Reading an Acyl-CoA-Binding Protein Surface Through Single Side Chains

The target was a bacterial acyl-CoA-binding protein, a small helical protein that binds acyl-CoA esters. The site considered here posed a mixed chemical problem. Val24, Leu28, Phe52, Val53 and Ala56 of the target offered greasy surface on its helices, and Ala49 and Ile50 added more from a loop. Around them lay polar and charged groups: Asp23, Gln25, Lys27, Arg46, Asn51, Gln55 and Lys57. A binder had to cover the greasy part without leaving polar groups poorly matched.

Target sequence: MSDLASLFQTAQDEVVKLNDAPDVQTKLKLYALFKQASEGDVSGDRPGAINFVAQAKYDAWAKLKGVSSDGAKQQYIDLVEELKRNDS

The binder was a 90-residue helical minibinder. In the starting model, its helix 2 laid Trp42, Leu43, Leu46 and Ile47 against the target's hydrophobic residues, while Glu21 and Glu28 on helix 1 formed salt bridges with the target's Lys57.

Starting binder sequence: SLSSEDVDRLLDEIYDGFINEFDKAKEEFKEAGELDDEMLEWLKTLIVKNAHQLAEELVEELVEKSGLSEDTIREKFKKLVERIKKKINQ

Poses and outcomes alike were computed from models of the interface; no experiment was done. Each candidate below was compared with the working design, meaning the best one found up to that point.

1. The first candidate carried the edits L43I and I47Y, both on the binder's helix 2. I'd call the pair a predicted loser for binding the target, and the starting design remained the working design. Leu43 and Ile47 had both packed against the target's Val53. With the edits, the model gave no trustworthy placement, so new contacts could not be read. Tyrosine is bulkier and more polar than isoleucine, which may have suited this greasy spot poorly, but the two effects cannot be separated.

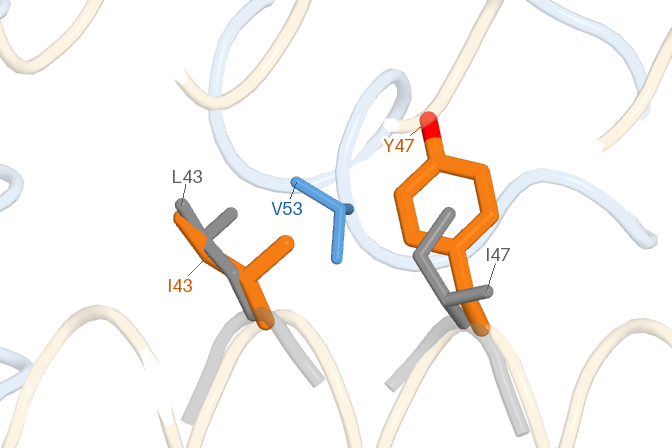
Close-up of L43I and I47Y near the target's Val53, with old side chains gray, new ones orange and target residues blue. Throughout, dashed lines are the polar contacts of just the one model drawn; the text follows the consensus of the predictions, so the two can differ.

2. The next candidate combined F18W and E28Q, both on the binder's helix 1. Judged against the working design, the pair conferred diminished predicted binding, and it was set aside. Phe18 had no steady contact with the target at this stage, whereas Glu28 hydrogen-bonded to the target's Tyr31 and formed a salt bridge with its Lys57. Glutamine is uncharged and cannot keep that salt bridge, a possible reason for the loss. The new pose was too uncertain to show what the tryptophan did.

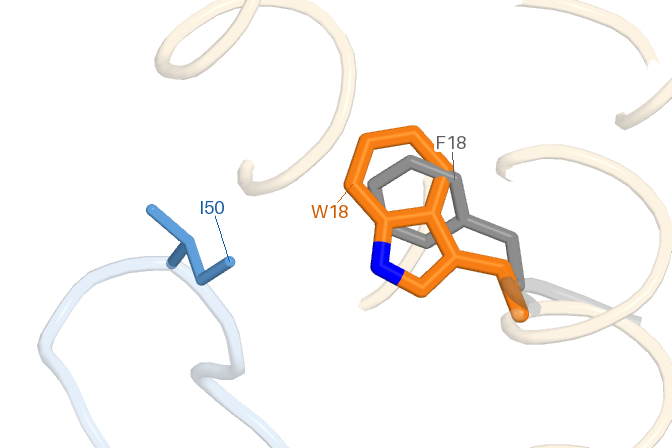
Close-up of F18W near the target's Ile50, with the variant laid onto the earlier design's pose.

3. Here the edits were L43H and Q53I, both on the binder's helix 2. With them introduced, the predicted verdict for binding was impairment, and the working design stood. Leu43 had packed on the target's Val53, and Gln53 on its Phe52. Histidine is more polar than leucine, so it was probably a weaker partner for valine. Isoleucine beside phenylalanine looks reasonable on paper, but the modelled pose was too unsure to test that idea.

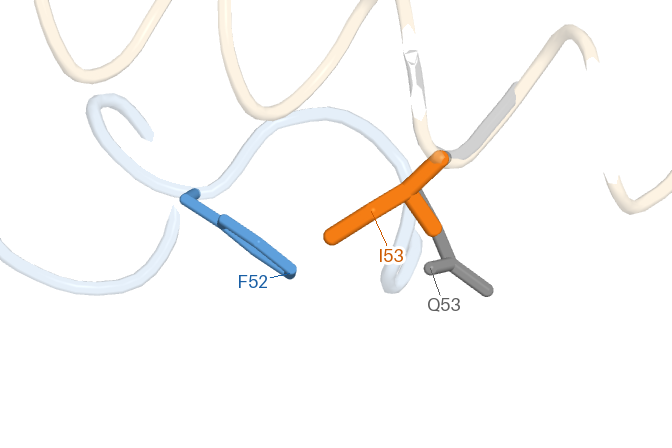
Close-up of Q53I near the target's Phe52.

4. This candidate joined N50P and L54I, again on the binder's helix 2. Against the working design, the pair likely won on binding, by a plain margin in the prediction, and it became the new working design. The Asn50 side chain had hydrogen-bonded to the backbone of the target's Ile50 and Phe52; Pro50 gave that up and packed on Ala49 and Phe52. Ile54 still packed on Ile50. The whole pose shifted: the salt bridges from the binder's Glu21 and Glu28 to Lys57 disappeared, while Phe18 came to rest on Ala49 and Ile50. The added hydrophobic contact may have outweighed the lost polar ones, though neither edit can be credited alone.

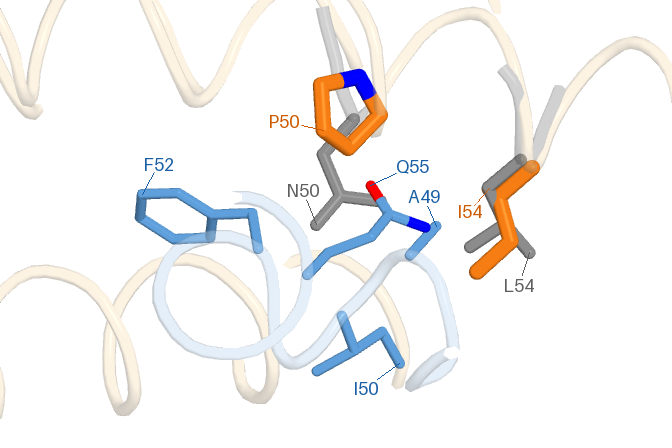
Close-up of N50P and L54I near the target's Ala49, Ile50, Phe52 and Gln55, with the old binder laid onto the new pose.

5. Next came F18M on the binder's helix 1 with L46Y on its helix 2. When the two were applied, contact with the target was predicted to weaken greatly, so the working design did not change. Phe18 now packed on the target's Ala49, Ile50 and Phe52, and Leu46 on Phe52, Val53 and Ala56. Methionine lacks an aromatic ring, and tyrosine brings a polar hydroxyl to a greasy patch. Either could have hurt, but the model offered no reliable pose to decide between them.

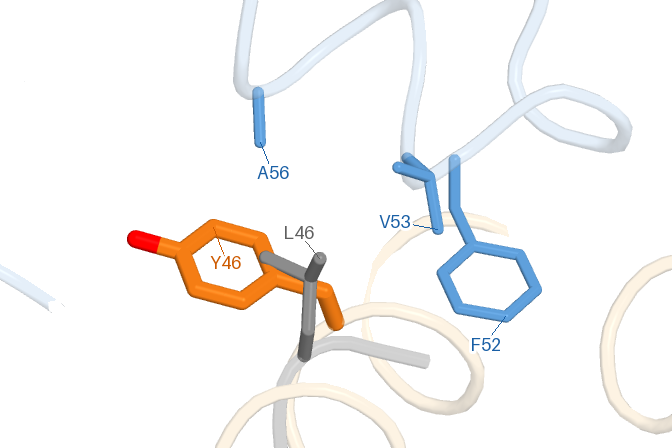
Close-up of L46Y near the target's Phe52, Val53 and Ala56, with the variant laid onto the earlier design's pose.

6. A single edit followed: W42Y, on the binder's helix 2. I'd call W42Y a clear loser for binding the target, with a large predicted drop, and it was not carried forward. In the working design, Trp42 packed on the target's Val24. Tyrosine is also aromatic, but smaller and more polar, so it probably covered this hydrophobic spot less well. The variant's own contacts could not be read with confidence.

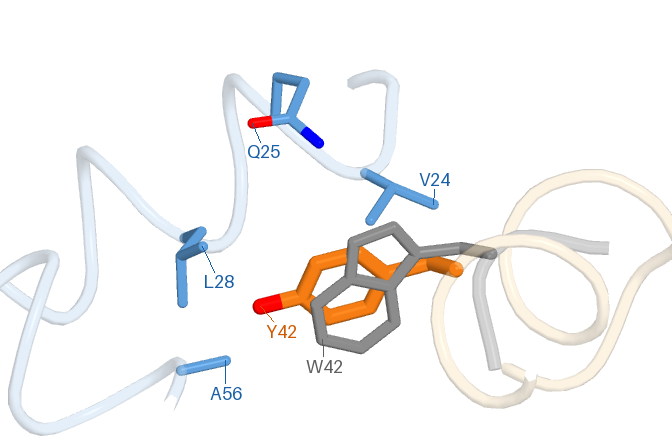
Close-up of W42Y near the target's Val24, Gln25, Leu28 and Ala56, with the variant laid onto the earlier design's pose.

7. The edits here were E21G on the binder's helix 1 and E34Y in the loop that follows it. Judged against the working design, they conferred greatly diminished predicted binding, and the design was kept as it was. Glu21 had packed on the target's Asn51 and Phe52, whereas Glu34 made only faint contact with Lys27. Glycine has no side chain with which to replace the Glu21 contacts, a likely part of the loss. The share due to Tyr34 remains unknown.

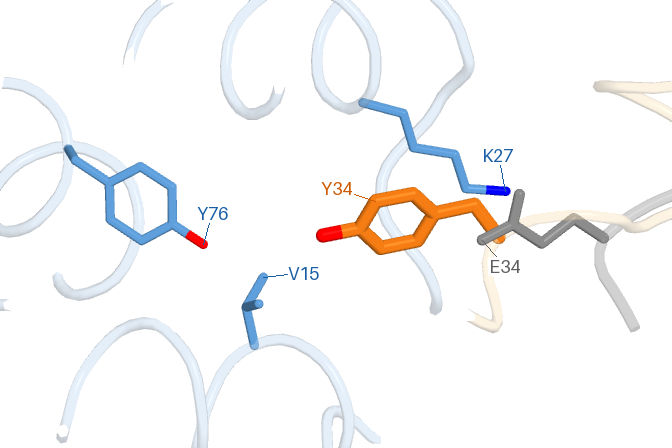
Close-up of E34Y near the target's Val15, Lys27 and Tyr76.

8. This candidate paired F18V on the binder's helix 1 with E38N on its helix 2. With both introduced, the predicted verdict for binding was severe impairment, and neither was kept. Phe18 had packed on the target's Ala49, Ile50 and Phe52. Glu38 was less simple: it sat near the like-charged Asp23, yet packed on Asp23 and Val24 and hydrogen-bonded through its side chain to Val24's backbone. Asparagine removes the like charge, but that did not rescue the pair. Valine's smaller size may have cost contact at position 18.

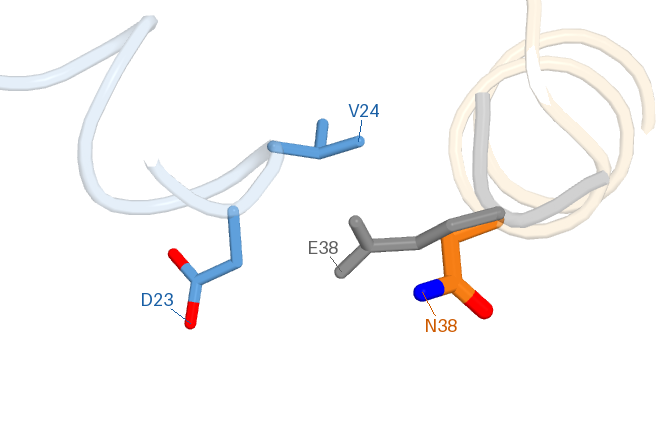
Close-up of E38N near the target's Asp23 and Val24, with the variant laid onto the earlier design's pose.

9. Next were F29Y on the binder's helix 1 and I54L on its helix 2. Against the working design, the pair likely won on binding, again by a plain predicted margin, and both edits were carried forward. Phe29 had made no steady contact with the target; Tyr29 came only lightly against Val53 and Lys57. Leu54, the residue found in the starting binder, packed on Ile50 just as Ile54 had. These small changes do not explain the gain, nor do they show which edit mattered.

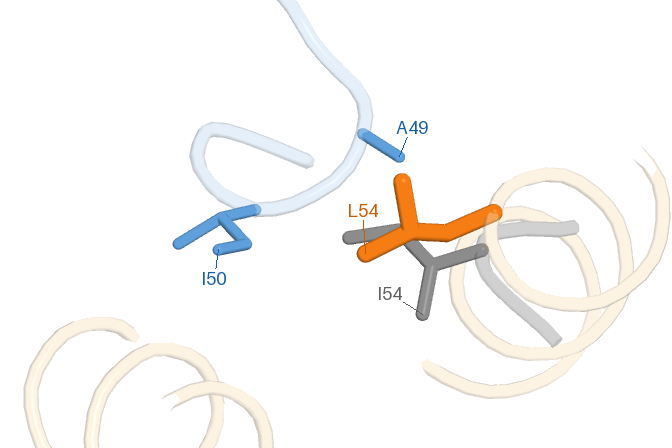
Close-up of I54L near the target's Ala49 and Ile50.

10. Two helix 2 edits were then combined in the binder: E38T and L43A. When they were applied, contact with the target was predicted to weaken greatly, and the working design held. Glu38 had kept its hydrogen bond to the backbone of the target's Val24, while Leu43 only grazed Phe52 and Val53. Alanine is smaller than leucine and threonine shorter than glutamate, so lost reach is one plausible reason. The uncertain pose leaves the blame shared.

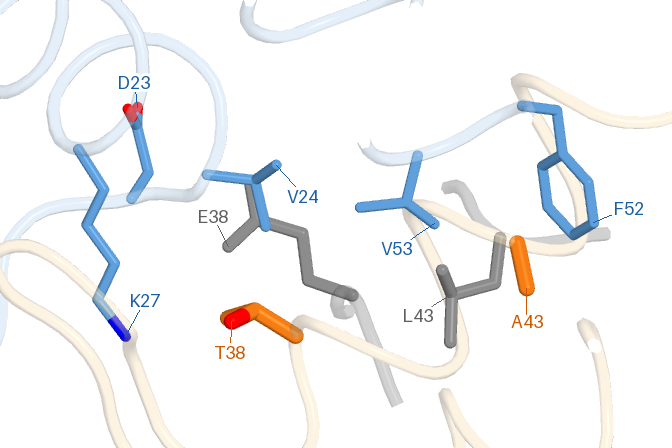
Close-up of E38T and L43A near the target's Asp23, Val24, Lys27, Phe52 and Val53, with the variant laid onto the earlier design's pose.

11. F18W now appeared alone, on the binder's helix 1. I'd call F18W a strong predicted loser for binding the target, and Phe18 stayed. It packed on the target's Ala49, Ile50 and Phe52. Tryptophan is aromatic too, but larger, and its extra bulk may not have fitted among those residues. The model's placement was too unsure to confirm this.

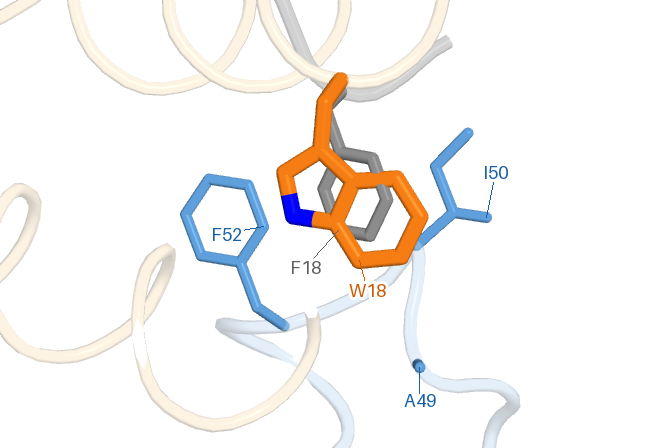
Close-up of F18W near the target's Ala49, Ile50 and Phe52.

12. The edit P50N, on the binder's helix 2, put back the asparagine of the starting binder. Judged against the working design, P50N conferred much improved predicted binding, and it was carried forward. Pro50 had packed on the target's Ala49 and Phe52. Asn50 kept both contacts and added side-chain hydrogen bonds to the backbone of Ala49 and to Gln55. That polar pairing, which proline's side chain cannot supply, probably helped. Nearby, the binder's Glu21 gained packing on Ile50, and Leu54 on Ala49.

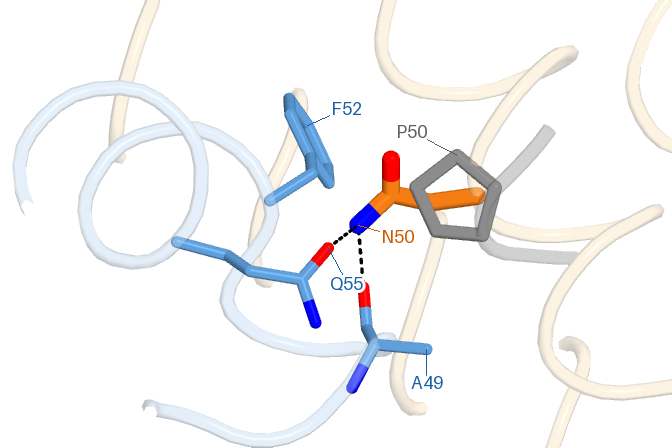
Close-up of P50N near the target's Ala49, Phe52 and Gln55.

13. A25G on the binder's helix 1 was joined with W42Y on its helix 2. With the pair introduced, the predicted verdict for binding was severe impairment, and the working design was unchanged. Ala25 had only grazed the target's Val53, and Gly25 lost even that. Trp42 had packed on Val24 and Ala56; Tyr42 kept Val24 but lost Ala56. The smaller ring probably covered less surface, in keeping with the poor result of W42Y alone in an earlier background.

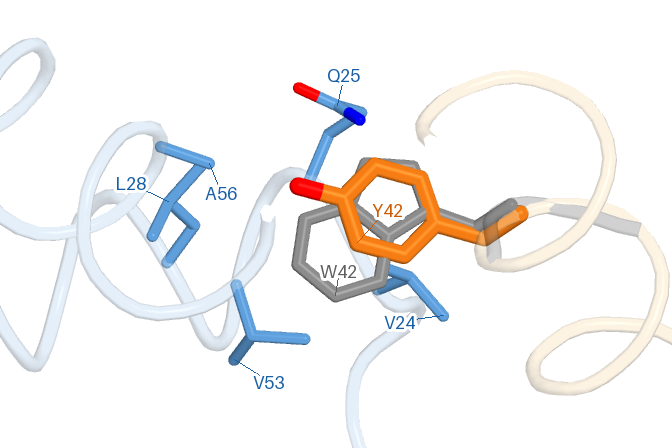
Close-up of W42Y near the target's Val24, Gln25, Leu28, Val53 and Ala56.

14. W42L tested the same helix 2 position of the binder with a side chain that was greasy but not aromatic. Against the working design, W42L likely lost on binding, and by a large predicted margin, so Trp42 remained. Like tyrosine, leucine kept the contact with the target's Val24 and lost the one with Ala56. Hydrophobic character alone was apparently not enough; the size of tryptophan seems to matter here.

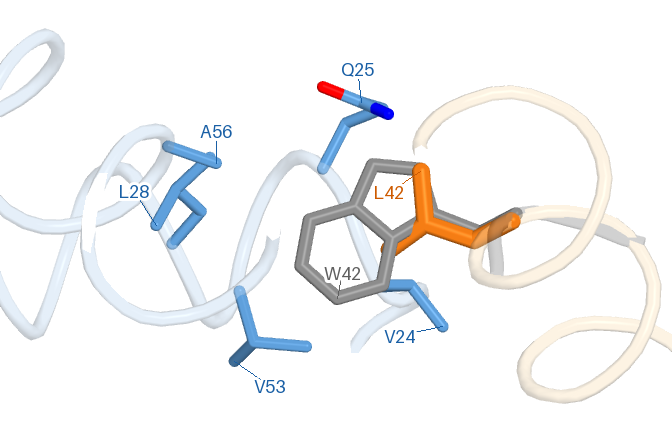
Close-up of W42L near the target's Val24, Gln25, Leu28, Val53 and Ala56.

15. L43G removed a whole side chain from the binder's helix 2. When it was applied, contact with the target was predicted to weaken greatly, and Leu43 was retained. Leu43 had touched the target's Phe52 and Val53 only lightly; Gly43 kept a faint contact with Phe52, while the binder's Trp42 picked up Val53. Losing the hydrophobic side chain probably hurt, but such modest contact changes do not account for so large a drop.

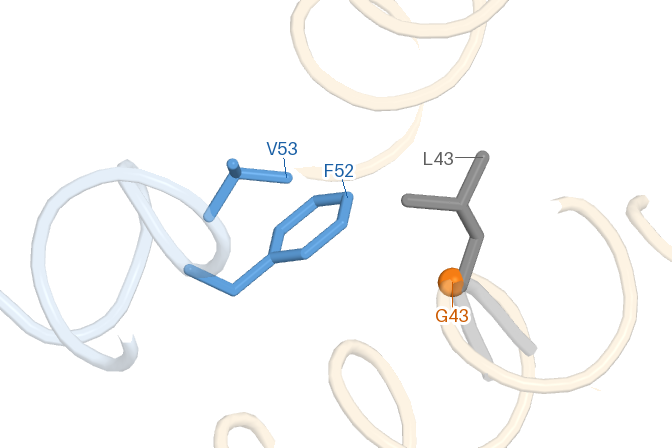
Close-up of L43G near the target's Phe52 and Val53.

16. M39N placed a polar side chain on the binder's helix 2. I'd call M39N a predicted loser for binding the target, by a plain margin, and Met39 was kept. Met39 had packed on the target's Val24, whereas Asn39 only brushed it. Asparagine is smaller and more polar than methionine, which likely made it a poorer partner for valine.

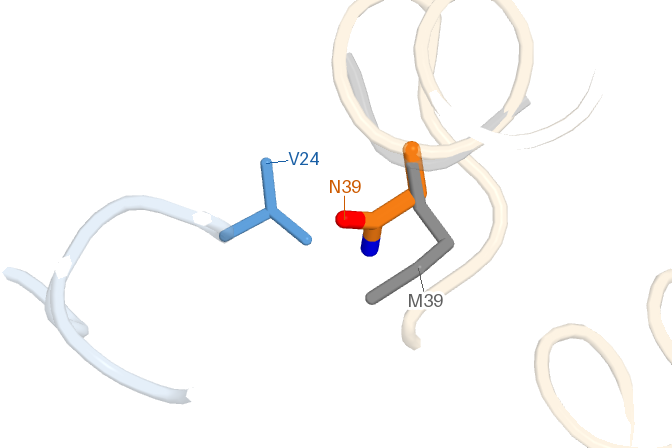
Close-up of M39N near the target's Val24.

17. N50G returned to position 50 on the binder's helix 2, this time removing its side chain. Judged against the working design, N50G conferred diminished predicted binding, and Asn50 stayed. The hydrogen bonds to the target's Ala49 backbone and Gln55 vanished, as did the packing on Phe52, leaving a slight touch on Ala49. The binder's Gln53 gained contact with Ala49, while Leu54 lost it. Glycine has no side chain to make those hydrogen bonds, a likely reason for the loss.

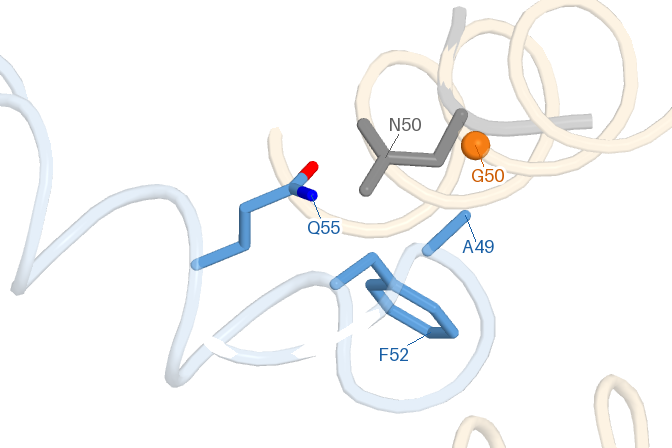
Close-up of N50G near the target's Ala49, Phe52 and Gln55.

18. L58Q changed a residue further along the binder's helix 2. With it introduced, the predicted verdict for binding was essentially no change, and the edit was not adopted. Neither Leu58 nor Gln58 had a steady contact with the target, which fits the flat result even though a greasy residue had become a polar one.

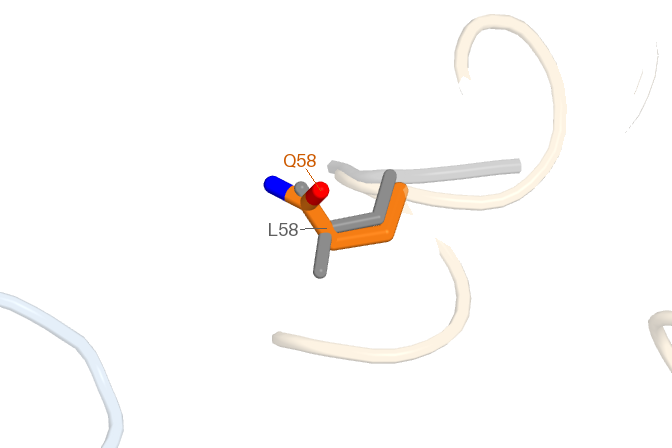
Close-up of L58Q, with no target residue close enough to be drawn.

19. K79V lay on the binder's helix 3. Against the working design, K79V likely tied on binding, with about the same predicted outcome, and Lys79 was kept. Neither side chain made steady contact with the target, so the loss of a positive charge had no evident effect at the interface.

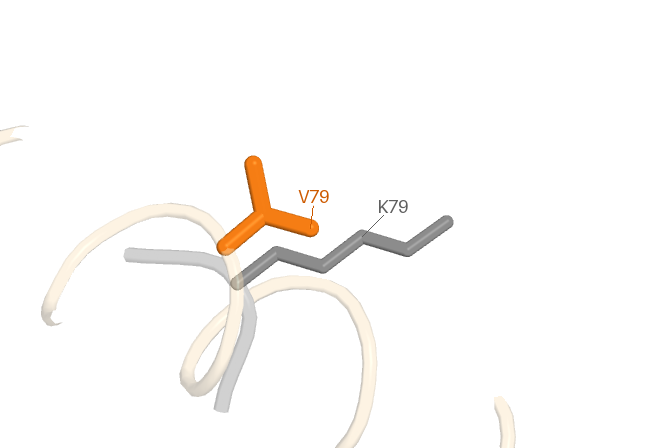
Close-up of K79V, with no target residue close enough to be drawn.

The best design overall was therefore the one reached with P50N, predicted to be far better than the start.

Final binder sequence: SLSSEDVDRLLDEIYDGFINEFDKAKEEYKEAGELDDEMLEWLKTLIVKNAHQLAEELVEELVEKSGLSEDTIREKFKKLVERIKKKINQ

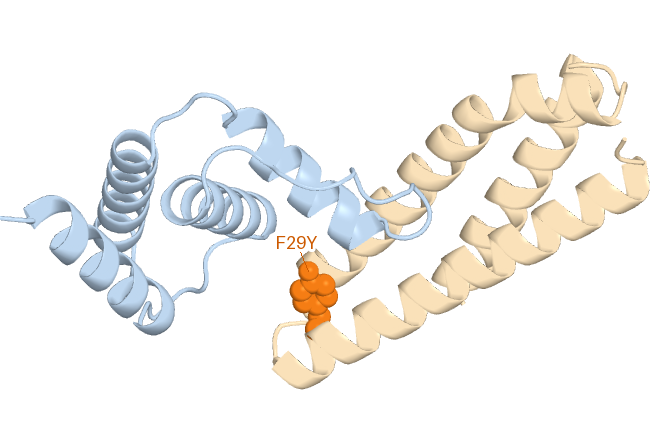
The whole final complex, target pale blue and binder pale orange, with side chains that differ from the start shown as orange spheres.

Positions 50 and 54 had returned to their original residues, so only F29Y separates this design from the starting one. Tyr29 touches the target lightly, and the contacts do not explain so large a predicted gain. The modelled pose had also shifted along the way, so the gain should be read with care.

What this target wants from a binder, as far as the predictions go, is a well-filled hydrophobic face with a few well-placed polar contacts. Trp42 has the clearest case: both tyrosine and leucine were predicted to be much worse, which favors a large aromatic side chain over the target's Val24 and Ala56. Phe18 appears to suit Ala49, Ile50 and Phe52. Tryptophan alone did badly there, and methionine and valine did badly in company, so their own effects are less certain.

The predictions also favor a hydrophobic side chain at Met39, facing Val24, and at Leu43, where glycine alone was costly despite light contacts. Leu46, which packs on Phe52, Val53 and Ala56, probably belongs with them, though its only edit came with another. At position 50, asparagine is favored in the final pose because it joins packing to hydrogen bonds; proline and glycine both fared worse there. Proline had been part of an earlier gain, a reminder that an edit's value depends on its background. Glu38 is worth keeping for its hydrogen bond to Val24's backbone, even with Asp23 nearby, but its replacements were tried only in pairs.

What to avoid, then, is trimming the large side chains at the center, putting polar groups against Val24, or stripping position 50 of its hydrogen bonds. Positions without steady contact, such as 58 and 79, appear more tolerant, at least of the single edit tried at each.